The target here is a DUF86 domain-containing protein from Herbaspirillum, DUF being short for "domain of unknown function"; the chain shown may be only one domain of it. The binder is a 66-residue minibinder, essentially two helices joined by a short loop. Every structure and every outcome below comes out of a computer and not a lab bench, so whether any of these designs really binds is unknown.

Target sequence: MLNSHAQDIASRYMLIVTRLAEMAGANLIVGDLVRAATRNCLVAMHAAGAECAEIRRWVGGLIGEHISSSAIPNARAMDTWVNARNHMEFLLFIEEHDELAGRAGFNAQRAKTFH

The site is mostly helical. One stretch runs from His5 to Glu22 and offers Ile9, Leu15, Ile16 and Leu20 as greasy surface, with Arg12 and Arg19 adding positive charge. A loop at Met23 to Ala26 follows, then a second helical stretch from Ile29 to Ala44 that includes Leu33, Ala36, Ala37, Asn40 and Val43. Phe106 and Asn107 sit at the edge.

Starting binder: MSDEEREAAREARRKQLKRFIKILEEIEELVDDFGFNNHRYTRELLRLIRRAIAKARAEQAELDDE

Predicted complex (target, then binder):
């Protein structure tokens, strides 16, 4: 079960992406913001104690549910949500491989304090 | 496109920019909220948000000069 702190982080992230999708639907380019918000969410959830499998189920489920609904008004808003999902999966894939190899996680694929 | 259509498009864009700035400021507050640690990814996200606000304000000023 995902802890309440991690759930709160995910909820705030979903609000952020919802607002970014609204801006994208009105022709503002938001790709860098989406990717940065996604990384921020995953790192914060992981620091709060969520494992990658829990993050994938919780956040991936929320995004997937949203994408499957008829609520998304246009292609650019949809692309925003697809971008968020794809970036989440990319970051989680990297983190899981770093964990299996015994390396430091999230944006420290090769945590190097020395050579 | 008629002059009336051009002016209506400019007014629509002014309203849109006002809404964009409001939305970006709301996102900034969500990121600044006490639930996130102040690490480099939080700082980078805030920098990108602030850059987007500055760009929207610059376009807003350009529309007002016309």
């Amino acid at each position: 079960m995902l802890n309440s702190h991690a759930q709160d982080i995910a909820s705030r992230y979903m609000l952020i992406v919802t607002r970014l999708a609204e801006m994208a639907g009105a022709n503002l380019i938001v790709g860098d913001l989406v990717r940065a918000a996604t990384r921020n969410c995953l790192v914060a959830m992981h620091a709060a104690g969520a494992e990658c499998a829990e993050i994938r189920r919780w956040v991936g489920g929320l995004i997937g549910e949203h994408i499957s609904s008829s609520a998304i008004p246009n292609a650019r808003a949809m692309d925003t949500w697809v971008n968020a999902r794809n970036h989440m999966e990319f970051l989680l894939f990297i983190e899981e491989h770093d964990e299996l190899a015994g390396r430091a996680g999230f944006n420290a694929q090769r945590a190097k304090t020395f050579h | 496109m008629s002059d009336e259509e051009r002016e209506a498009a400019r007014e629509a864009r002014r309203k849109q920019l006002k809404r964009f700035i409001k939305i970006l400021e709301e996102i900034e507050e969500l990121v600044d909220d006490f639930g996130f640690n102040n690490h480099r990814y939080t700082r980078e996200l805030l920098r990108l948000i602030r850059r987007a606000i500055a760009k929207a304000r610059a376009e807003q000023a350009e529309l007002d000069d016309e």

In the starting model, helix 1 of the binder lays Phe20, Ile23, Leu24, Ile27 and Leu30 along the first stretch and the loop, while Glu26 and Asp33 form salt bridges with the target's Arg19 and Arg12. Helix 2 brings Tyr41, Thr42, Leu45 and Leu48 to the second stretch. Each variant below is compared with the running best, which at first is this starting design.

The first variant is H39Y. His39 is in the binder's loop between the helices, where it packs against the target's Val43. Bottom line on H39Y: predicted binding is about unchanged, so the starting design stays the running best. Tyr39 has no steady contact with the target, though the binder's own Arg19, far away on helix 1, now also packs on the target's Glu22. The likely reading is that a lone loop contact with Val43 carries little weight.

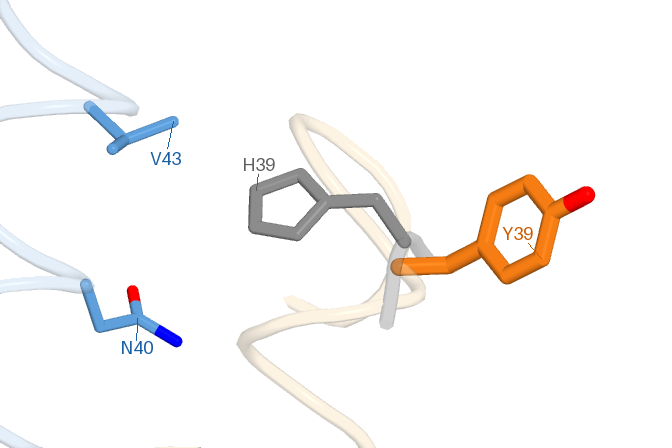
Close-up of H39Y, with the old side chain in gray, the new one in orange and the target's Asn40 and Val43 in blue. The close-ups each come from a single predicted structure, whose polar contacts are dashed; the text goes by what most predictions agree on, which may be fewer bonds.

H39M puts a flexible, uncharged side chain at the same loop position, again in place of the histidine that rests on Val43. Once H39M is made, the predicted interaction with the target holds at about the level of the running best, which doesn't change. Met39 finds no steady contact either. With an aromatic and an aliphatic replacement both losing Val43 at no clear cost, this position looks tolerant.

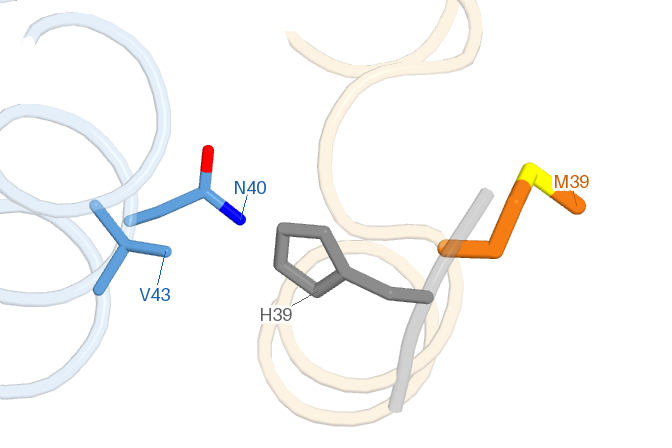
Close-up of H39M, with the target's Asn40 and Val43 drawn.

T42I is a mutation at the start of helix 2. Thr42 uses its side chain to hydrogen-bond the target's Asn40. According to the structural model, T42I leaves binding about where it was, and the running best stays put. Ile42 has no polar side-chain group to offer, but its backbone now makes a hydrogen bond to Asn40, and the binder's Arg19 and Ile23 both pack on Glu22. Keeping a polar link to Asn40 may be why the loss of the threonine hydroxyl goes nearly unnoticed.

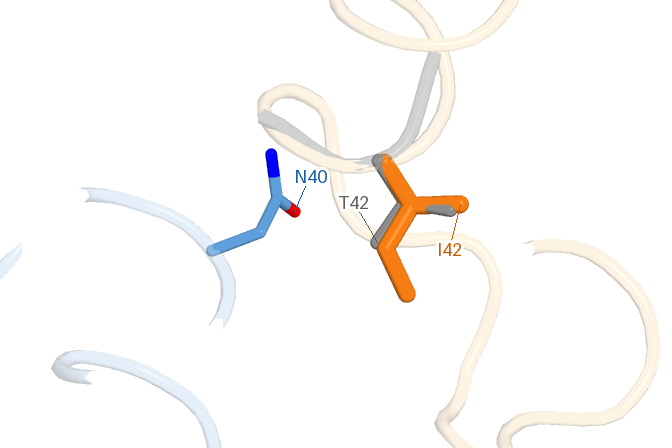
Close-up of T42I, with the target's Asn40 drawn.

Q16M + L24E changes two helix 1 positions that face the target's loop. Gln16 hydrogen-bonds the backbone of Ala26 with its side chain and also packs on that residue; Leu24 packs on Met23. Predicted interface for Q16M + L24E: likely far worse than that of the running best, so neither mutation is kept. The model can't place this variant on the target with any confidence, so there are no new contacts worth reading. Methionine can't replace glutamine's hydrogen bond, and glutamate puts a charge where a greasy side chain met Met23. Either could plausibly hurt, and this pair can't say which does.

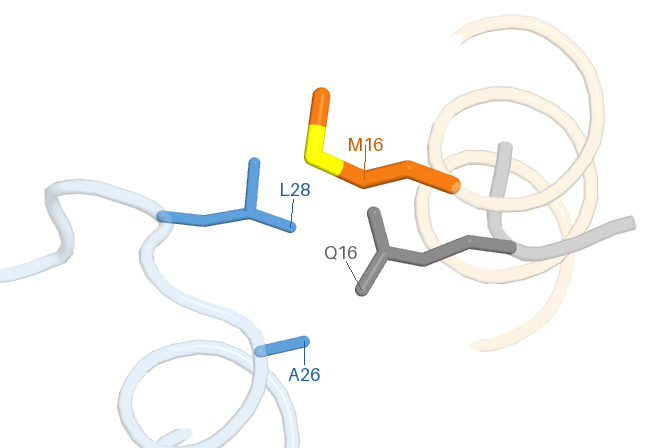
Close-up of Q16M, with the target's Ala26 and Leu28 drawn.

L30T + L45F touches both helices. Leu30 on helix 1 packs on Ile16, and Leu45 on helix 2 packs on Ala36, Ala37 and Asn40. Bottom line on L30T + L45F: binding is predicted to be about the same, and the running best is unchanged. Thr30 keeps Ile16 and adds Arg12, while Phe45 keeps all three of its old neighbors and reaches Ile16 and Leu33 as well. Elsewhere, Arg40 packs on Gln109 and the backbone of Thr42 hydrogen-bonds Asn40. The larger aromatic ring probably accounts for the wider reach of position 45, but extra contacts don't turn into a better prediction here.

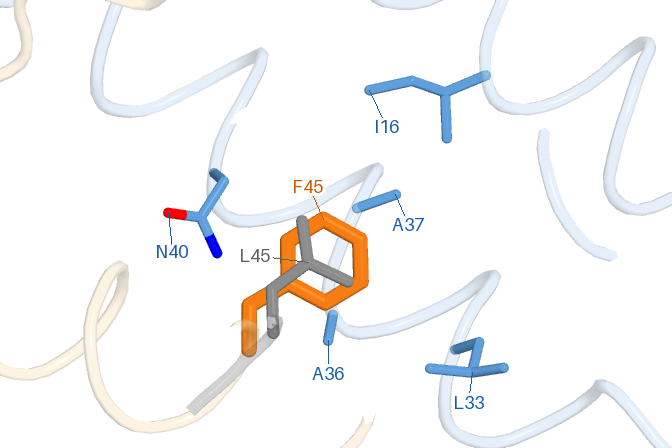
Close-up of L45F, with the target's Ile16, Leu33, Ala36, Ala37 and Asn40 drawn.

K55E + Q60R sits far along helix 2, where neither Lys55 nor Gln60 has a steady contact with the target. Once K55E + Q60R is made, the predicted interaction with the target is strengthened, and both mutations are carried forward in a new running best. The odd part is that Glu55 and Arg60 don't touch the target either. Leu30 picks up Leu15, but Phe20 loses Leu28, Asp33 loses its salt bridge with Arg12, and Leu48 lets go of Asp32. The contacts don't explain the gain, and because the two mutations arrive together, neither can claim it.

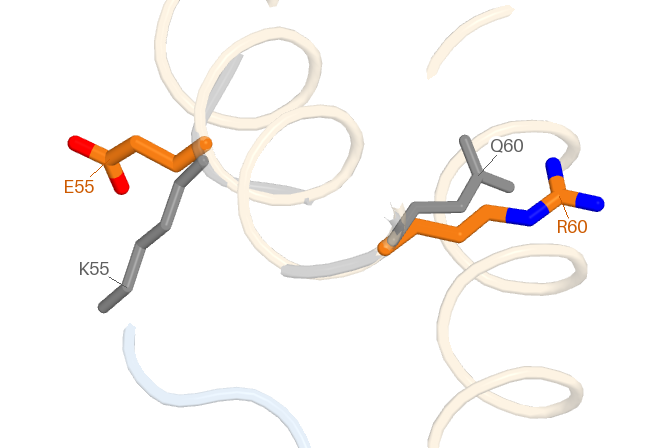
Close-up of K55E and Q60R, where no target residue is close enough to be drawn.

D32E lengthens an acidic side chain near the end of helix 1, by one carbon and with no change of charge. Asp32 has no steady contact with the target. According to the structural model, D32E increases binding to the target, so it joins K55E and Q60R in the running best. Glu32 makes no steady contact of its own, and no other contact changes. Nothing at the interface accounts for the improvement, so treat it as a computed preference without a visible cause.

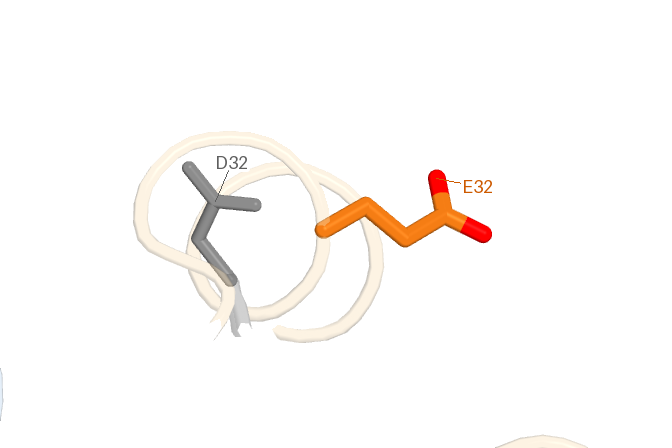
Close-up of D32E, with the old binder laid onto the new pose and no target residue close enough to be drawn.

I27T + A52K pairs a helix 1 mutation with a helix 2 one. Ile27 is in the thick of the interface, packing on Ile16, Arg19 and Leu20, and Ala52 packs on Ile29. Predicted interface for I27T + A52K: likely worse than that of the running best, which therefore stands. Thr27 keeps only Ile16, and Glu26 beside it loses its salt bridge with the target's Arg19. Lys52 does rather well for itself, hydrogen-bonding the backbone of Ile29 and packing on Leu33, while Arg51 gains a salt bridge with Asp32 and Gln16 a hydrogen bond to the backbone of Ala26. One plausible reason for the drop is that threonine is smaller and more polar than isoleucine in a greasy spot, but the pair was never split, so that stays a suspicion.

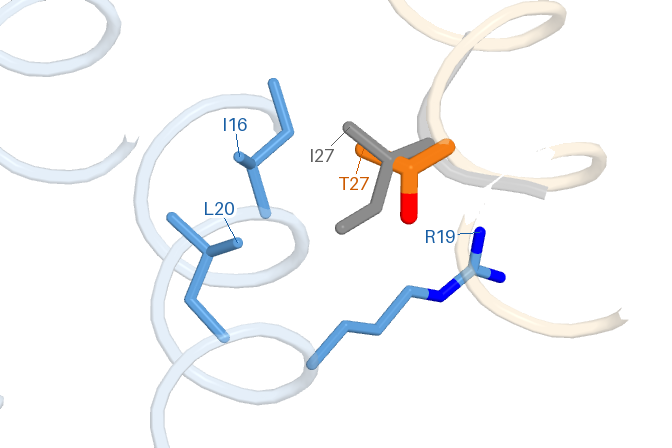
Close-up of I27T, with the target's Ile16, Arg19 and Leu20 drawn.

F20N swaps a big aromatic for a small polar side chain on helix 1. In the running best, Phe20 packs on Met23 and Ala26 in the target's loop. Bottom line on F20N: improved binding is predicted, and the mutation is carried forward alongside K55E, Q60R and D32E. Asn20 still packs on Met23, and its side chain now hydrogen-bonds the backbone of Ala24. Around it, Arg13 hydrogen-bonds the backbone of Gly25, Gln16 packs on Ala24, and Ile23 packs on Glu22. The probable reason is that this loop exposes polar backbone, which asparagine can hydrogen-bond and phenylalanine can't.

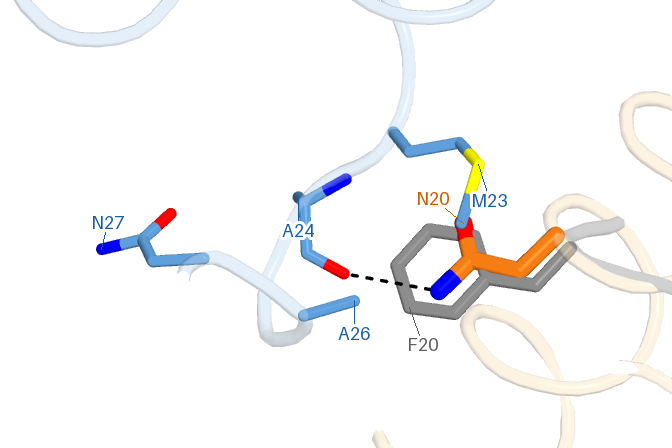
Close-up of F20N, with the target's Met23, Ala24, Ala26 and Asn27 drawn.

L45F + L48V works on helix 2. Leu45 packs on Ala36, Ala37 and Asn40, while Leu48 only grazes Leu33 and Ala36. Once L45F + L48V is made, the predicted interaction with the target is badly undermined, and the running best keeps both leucines. Locally the contacts look fine: Phe45 holds its old neighbors and adds Ile16, Val48 packs on Asp32 and Leu33, and Leu24 gains Leu33. The visible losses are over at the loop, where Arg13 and Asn20 drop their backbone hydrogen bonds and Gln16 comes off Ala24. A shift in how the binder sits could produce that pattern, but the pair alone doesn't show which mutation is to blame.

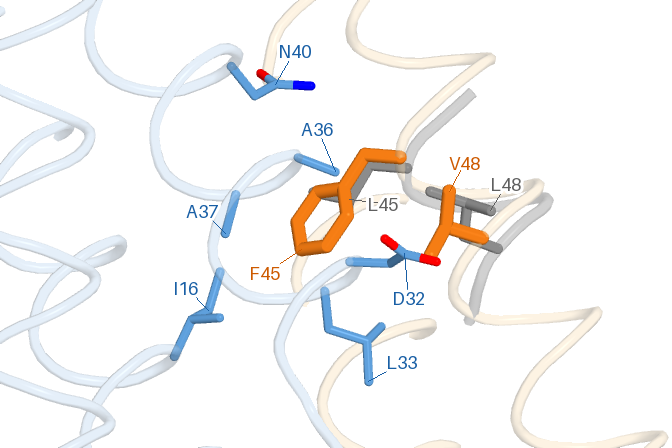
Close-up of L45F and L48V, with the target's Ile16, Asp32, Leu33, Ala36, Ala37 and Asn40 drawn.

L45F on its own helps untangle that. The starting point is the same Leu45, packed on Ala36, Ala37 and Asn40. According to the structural model, L45F by itself leaves binding about unaffected, and the running best doesn't move. Phe45 keeps the three old contacts and adds Ile16 and Leu33, with the loop contacts intact. So phenylalanine appears to fit here, and the large loss in the double variant more likely comes from L48V, or from the two mutations acting together.

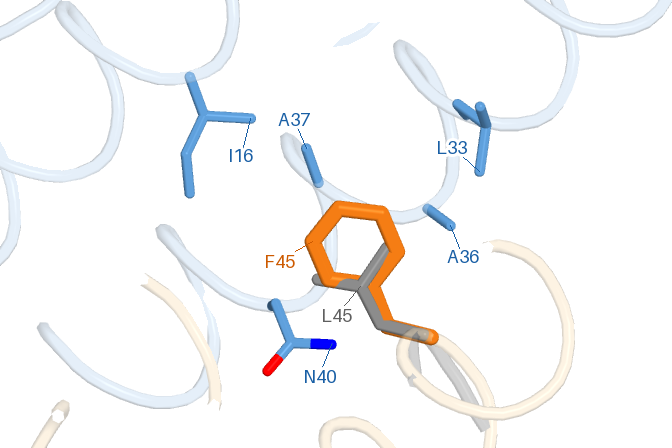
Close-up of L45F, with the target's Ile16, Leu33, Ala36, Ala37 and Asn40 drawn.

N37G is a loop mutation that strips the side chain from Asn37, a residue with no steady contact with the target. Predicted interface for N37G: likely about equal to that of the running best, which is retained. Gly37 touches nothing steadily either, and the one change is that the backbone of Thr42 now hydrogen-bonds Asn40. Since the asparagine side chain wasn't contributing a contact, a near-neutral prediction is no surprise.

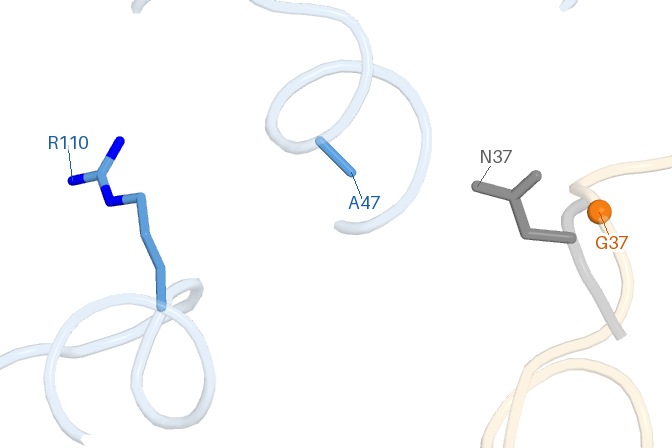
Close-up of N37G, with the target's Ala47 and Arg110 drawn.

E26Q removes a negative charge from helix 1 at almost no change in size. Glu26 forms a salt bridge with the target's Arg19. Bottom line on E26Q: binding is predicted to be about the same, and the glutamate stays in the running best. Gln26 replaces the salt bridge with a hydrogen bond to that same arginine, while the binder's Arg19 loses its salt bridge with the target's Glu22. It seems that a polar partner for the target's Arg19 is enough in this model, charged or not.

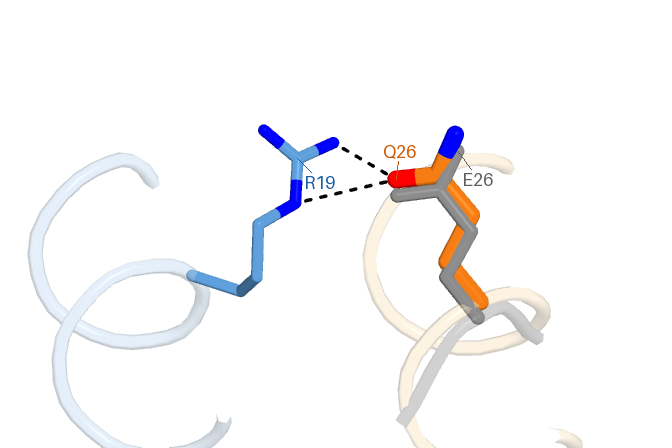
Close-up of E26Q, with the target's Arg19 drawn.

E62A trims a charged side chain near the far end of helix 2. Glu62 has no steady contact with the target. Once E62A is made, the predicted interaction is preserved much as in the running best, which stays as it is. Ala62 makes no steady contact, and nothing else at the interface changes, as you might expect for a residue that sits away from the target.

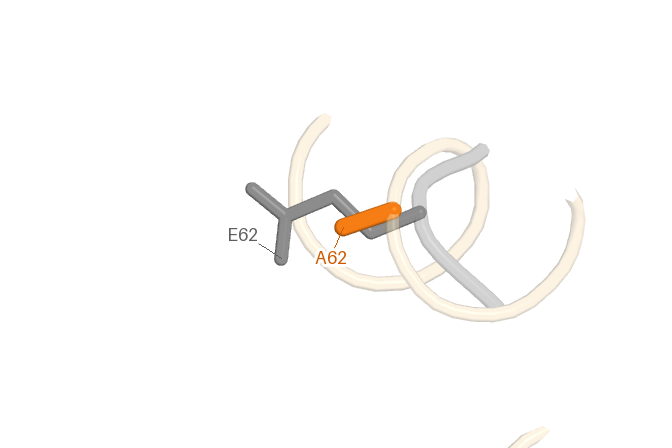
Close-up of E62A, where no target residue is close enough to be drawn.

Y41L replaces an aromatic with an aliphatic side chain at the start of helix 2. Tyr41 packs on Arg39 and Val43, and its backbone hydrogen-bonds Asn40. According to the structural model, Y41L leaves binding to the target about unaffected, so the tyrosine remains. Leu41 reproduces all three of those contacts. Phe36 also gains Cys41 and the backbone of Thr42 gains Asn40, while the binder's Arg19 loses its salt bridge with Glu22. The likely lesson is that this spot needs a sizeable nonpolar surface more than an aromatic ring.

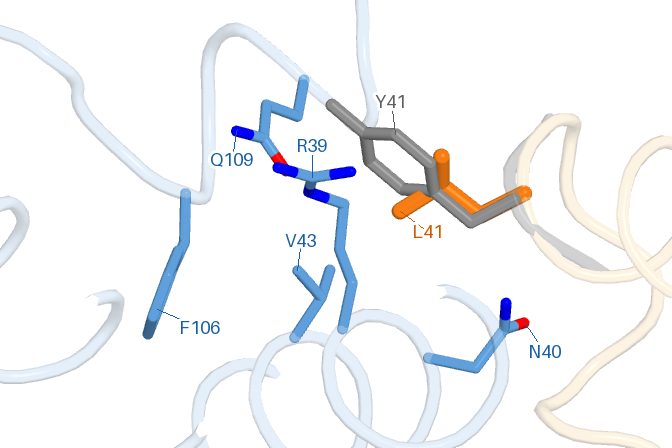
Close-up of Y41L, with the target's Arg39, Asn40, Val43, Phe106 and Gln109 drawn.

F36L makes the same kind of swap in the loop. Phe36 packs on Ile9, Arg12 and Ala44, bridging the target's two helical stretches. Predicted interface for F36L: likely about equal to that of the running best, and Phe36 is kept. Leu36 has only a faint touch on Ile9 left, while the binder's Arg19 gains a side-chain hydrogen bond to the backbone of Glu22. Leucine's smaller size probably explains the lost reach, but why that costs so little isn't clear from the contacts.

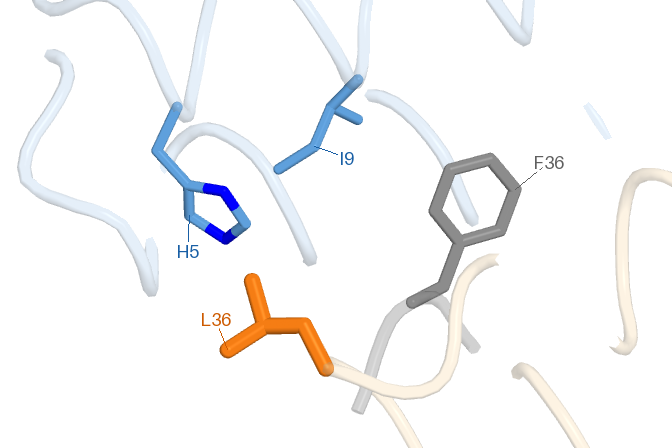
Close-up of F36L, with the old binder laid onto the new pose and the target's His5 and Ile9 drawn.

L30E + L45F returns to two familiar positions. Leu30 now packs on Leu15 and Ile16, and Leu45 on Ala36, Ala37 and Asn40. Bottom line on L30E + L45F: binding is predicted to be about unaffected, and both leucines stay in the running best. Glu30 gives up Leu15 but keeps Ile16 and forms a salt bridge with Arg12; Phe45 again adds Ile16 and Leu33. The attraction between glutamate and arginine may offset the lost greasy contact.

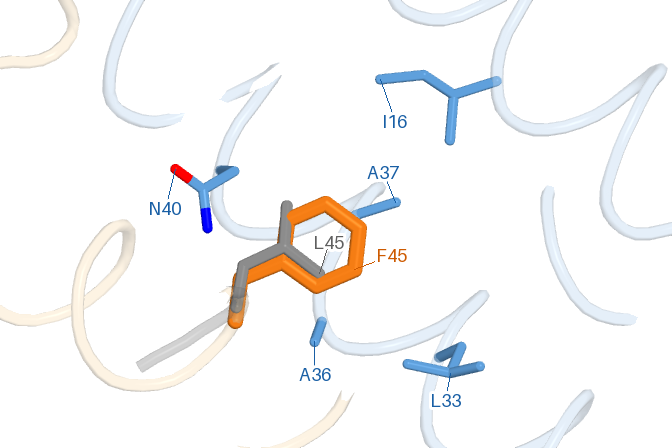
Close-up of L45F, with the target's Ile16, Leu33, Ala36, Ala37 and Asn40 drawn.

I49N puts a polar side chain on helix 2 where Ile49 just brushes Leu33. Once I49N is made, the predicted interaction with the target stays about level with the running best, which is again unchanged. Asn49 packs on Leu33, and Leu48 now packs on Asp32 and Leu33. The isoleucine had little contact to lose, which probably explains the tolerance.

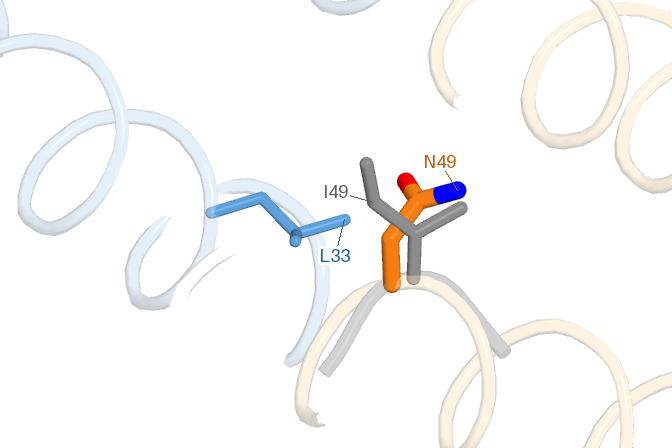
Close-up of I49N, with the target's Leu33 drawn.

That leaves the design carrying F20N, D32E, K55E and Q60R as the overall best. It is predicted to bind far better than the starting design, with a confidently modelled interface.

Final sequence: MSDEEREAAREARRKQLKRNIKILEEIEELVEDFGFNNHRYTRELLRLIRRAIAEARAERAELDDE

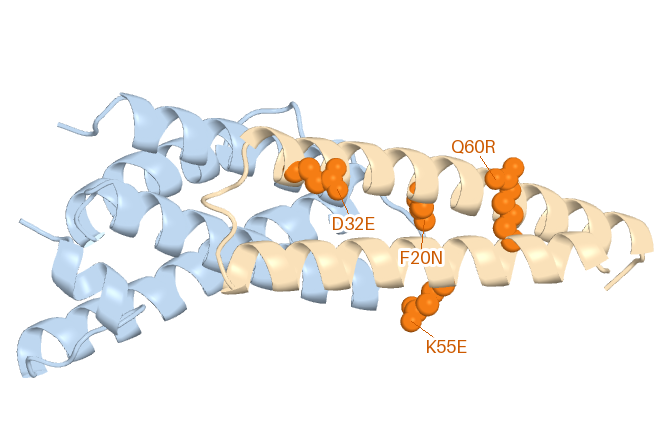
The whole final complex, with the target in pale blue, the binder in pale orange and the side chains that differ from the start shown as orange spheres.

So what does this target want from a binder? The predictions favor a helix 1 that is polar where it meets the loop at Met23 to Ala26 and greasy further along. Position 20 is the clearest case: asparagine, which can hydrogen-bond the loop's backbone, is preferred over phenylalanine, with Arg13 and Gln16 close by in support. Ile23, Leu24, Ile27 and Leu30 then cover Met23, Leu15, Ile16 and Leu20. Glutamate at 24 and threonine at 27 are best avoided, though each was only tried with a partner mutation. Position 30 is more forgiving, since threonine and glutamate both hold up alongside L45F. Position 26 needs a polar partner for the target's Arg19, and glutamate or glutamine will do.

On helix 2, the predictions favor a bulky nonpolar side chain at 45, leucine or phenylalanine, against Ala36, Ala37 and Asn40, and tyrosine or leucine at 41 against Arg39 and Val43. Leucine at 48 looks worth keeping, because the one variant that shortens it fares far worse while L45F alone doesn't. Positions 36, 39, 42 and 49 tolerate the swaps tried, so they're poor places to expect big gains. Finally, don't ignore residues that never touch the target: D32E and the K55E + Q60R pair are both predicted to help, for reasons the contacts don't reveal.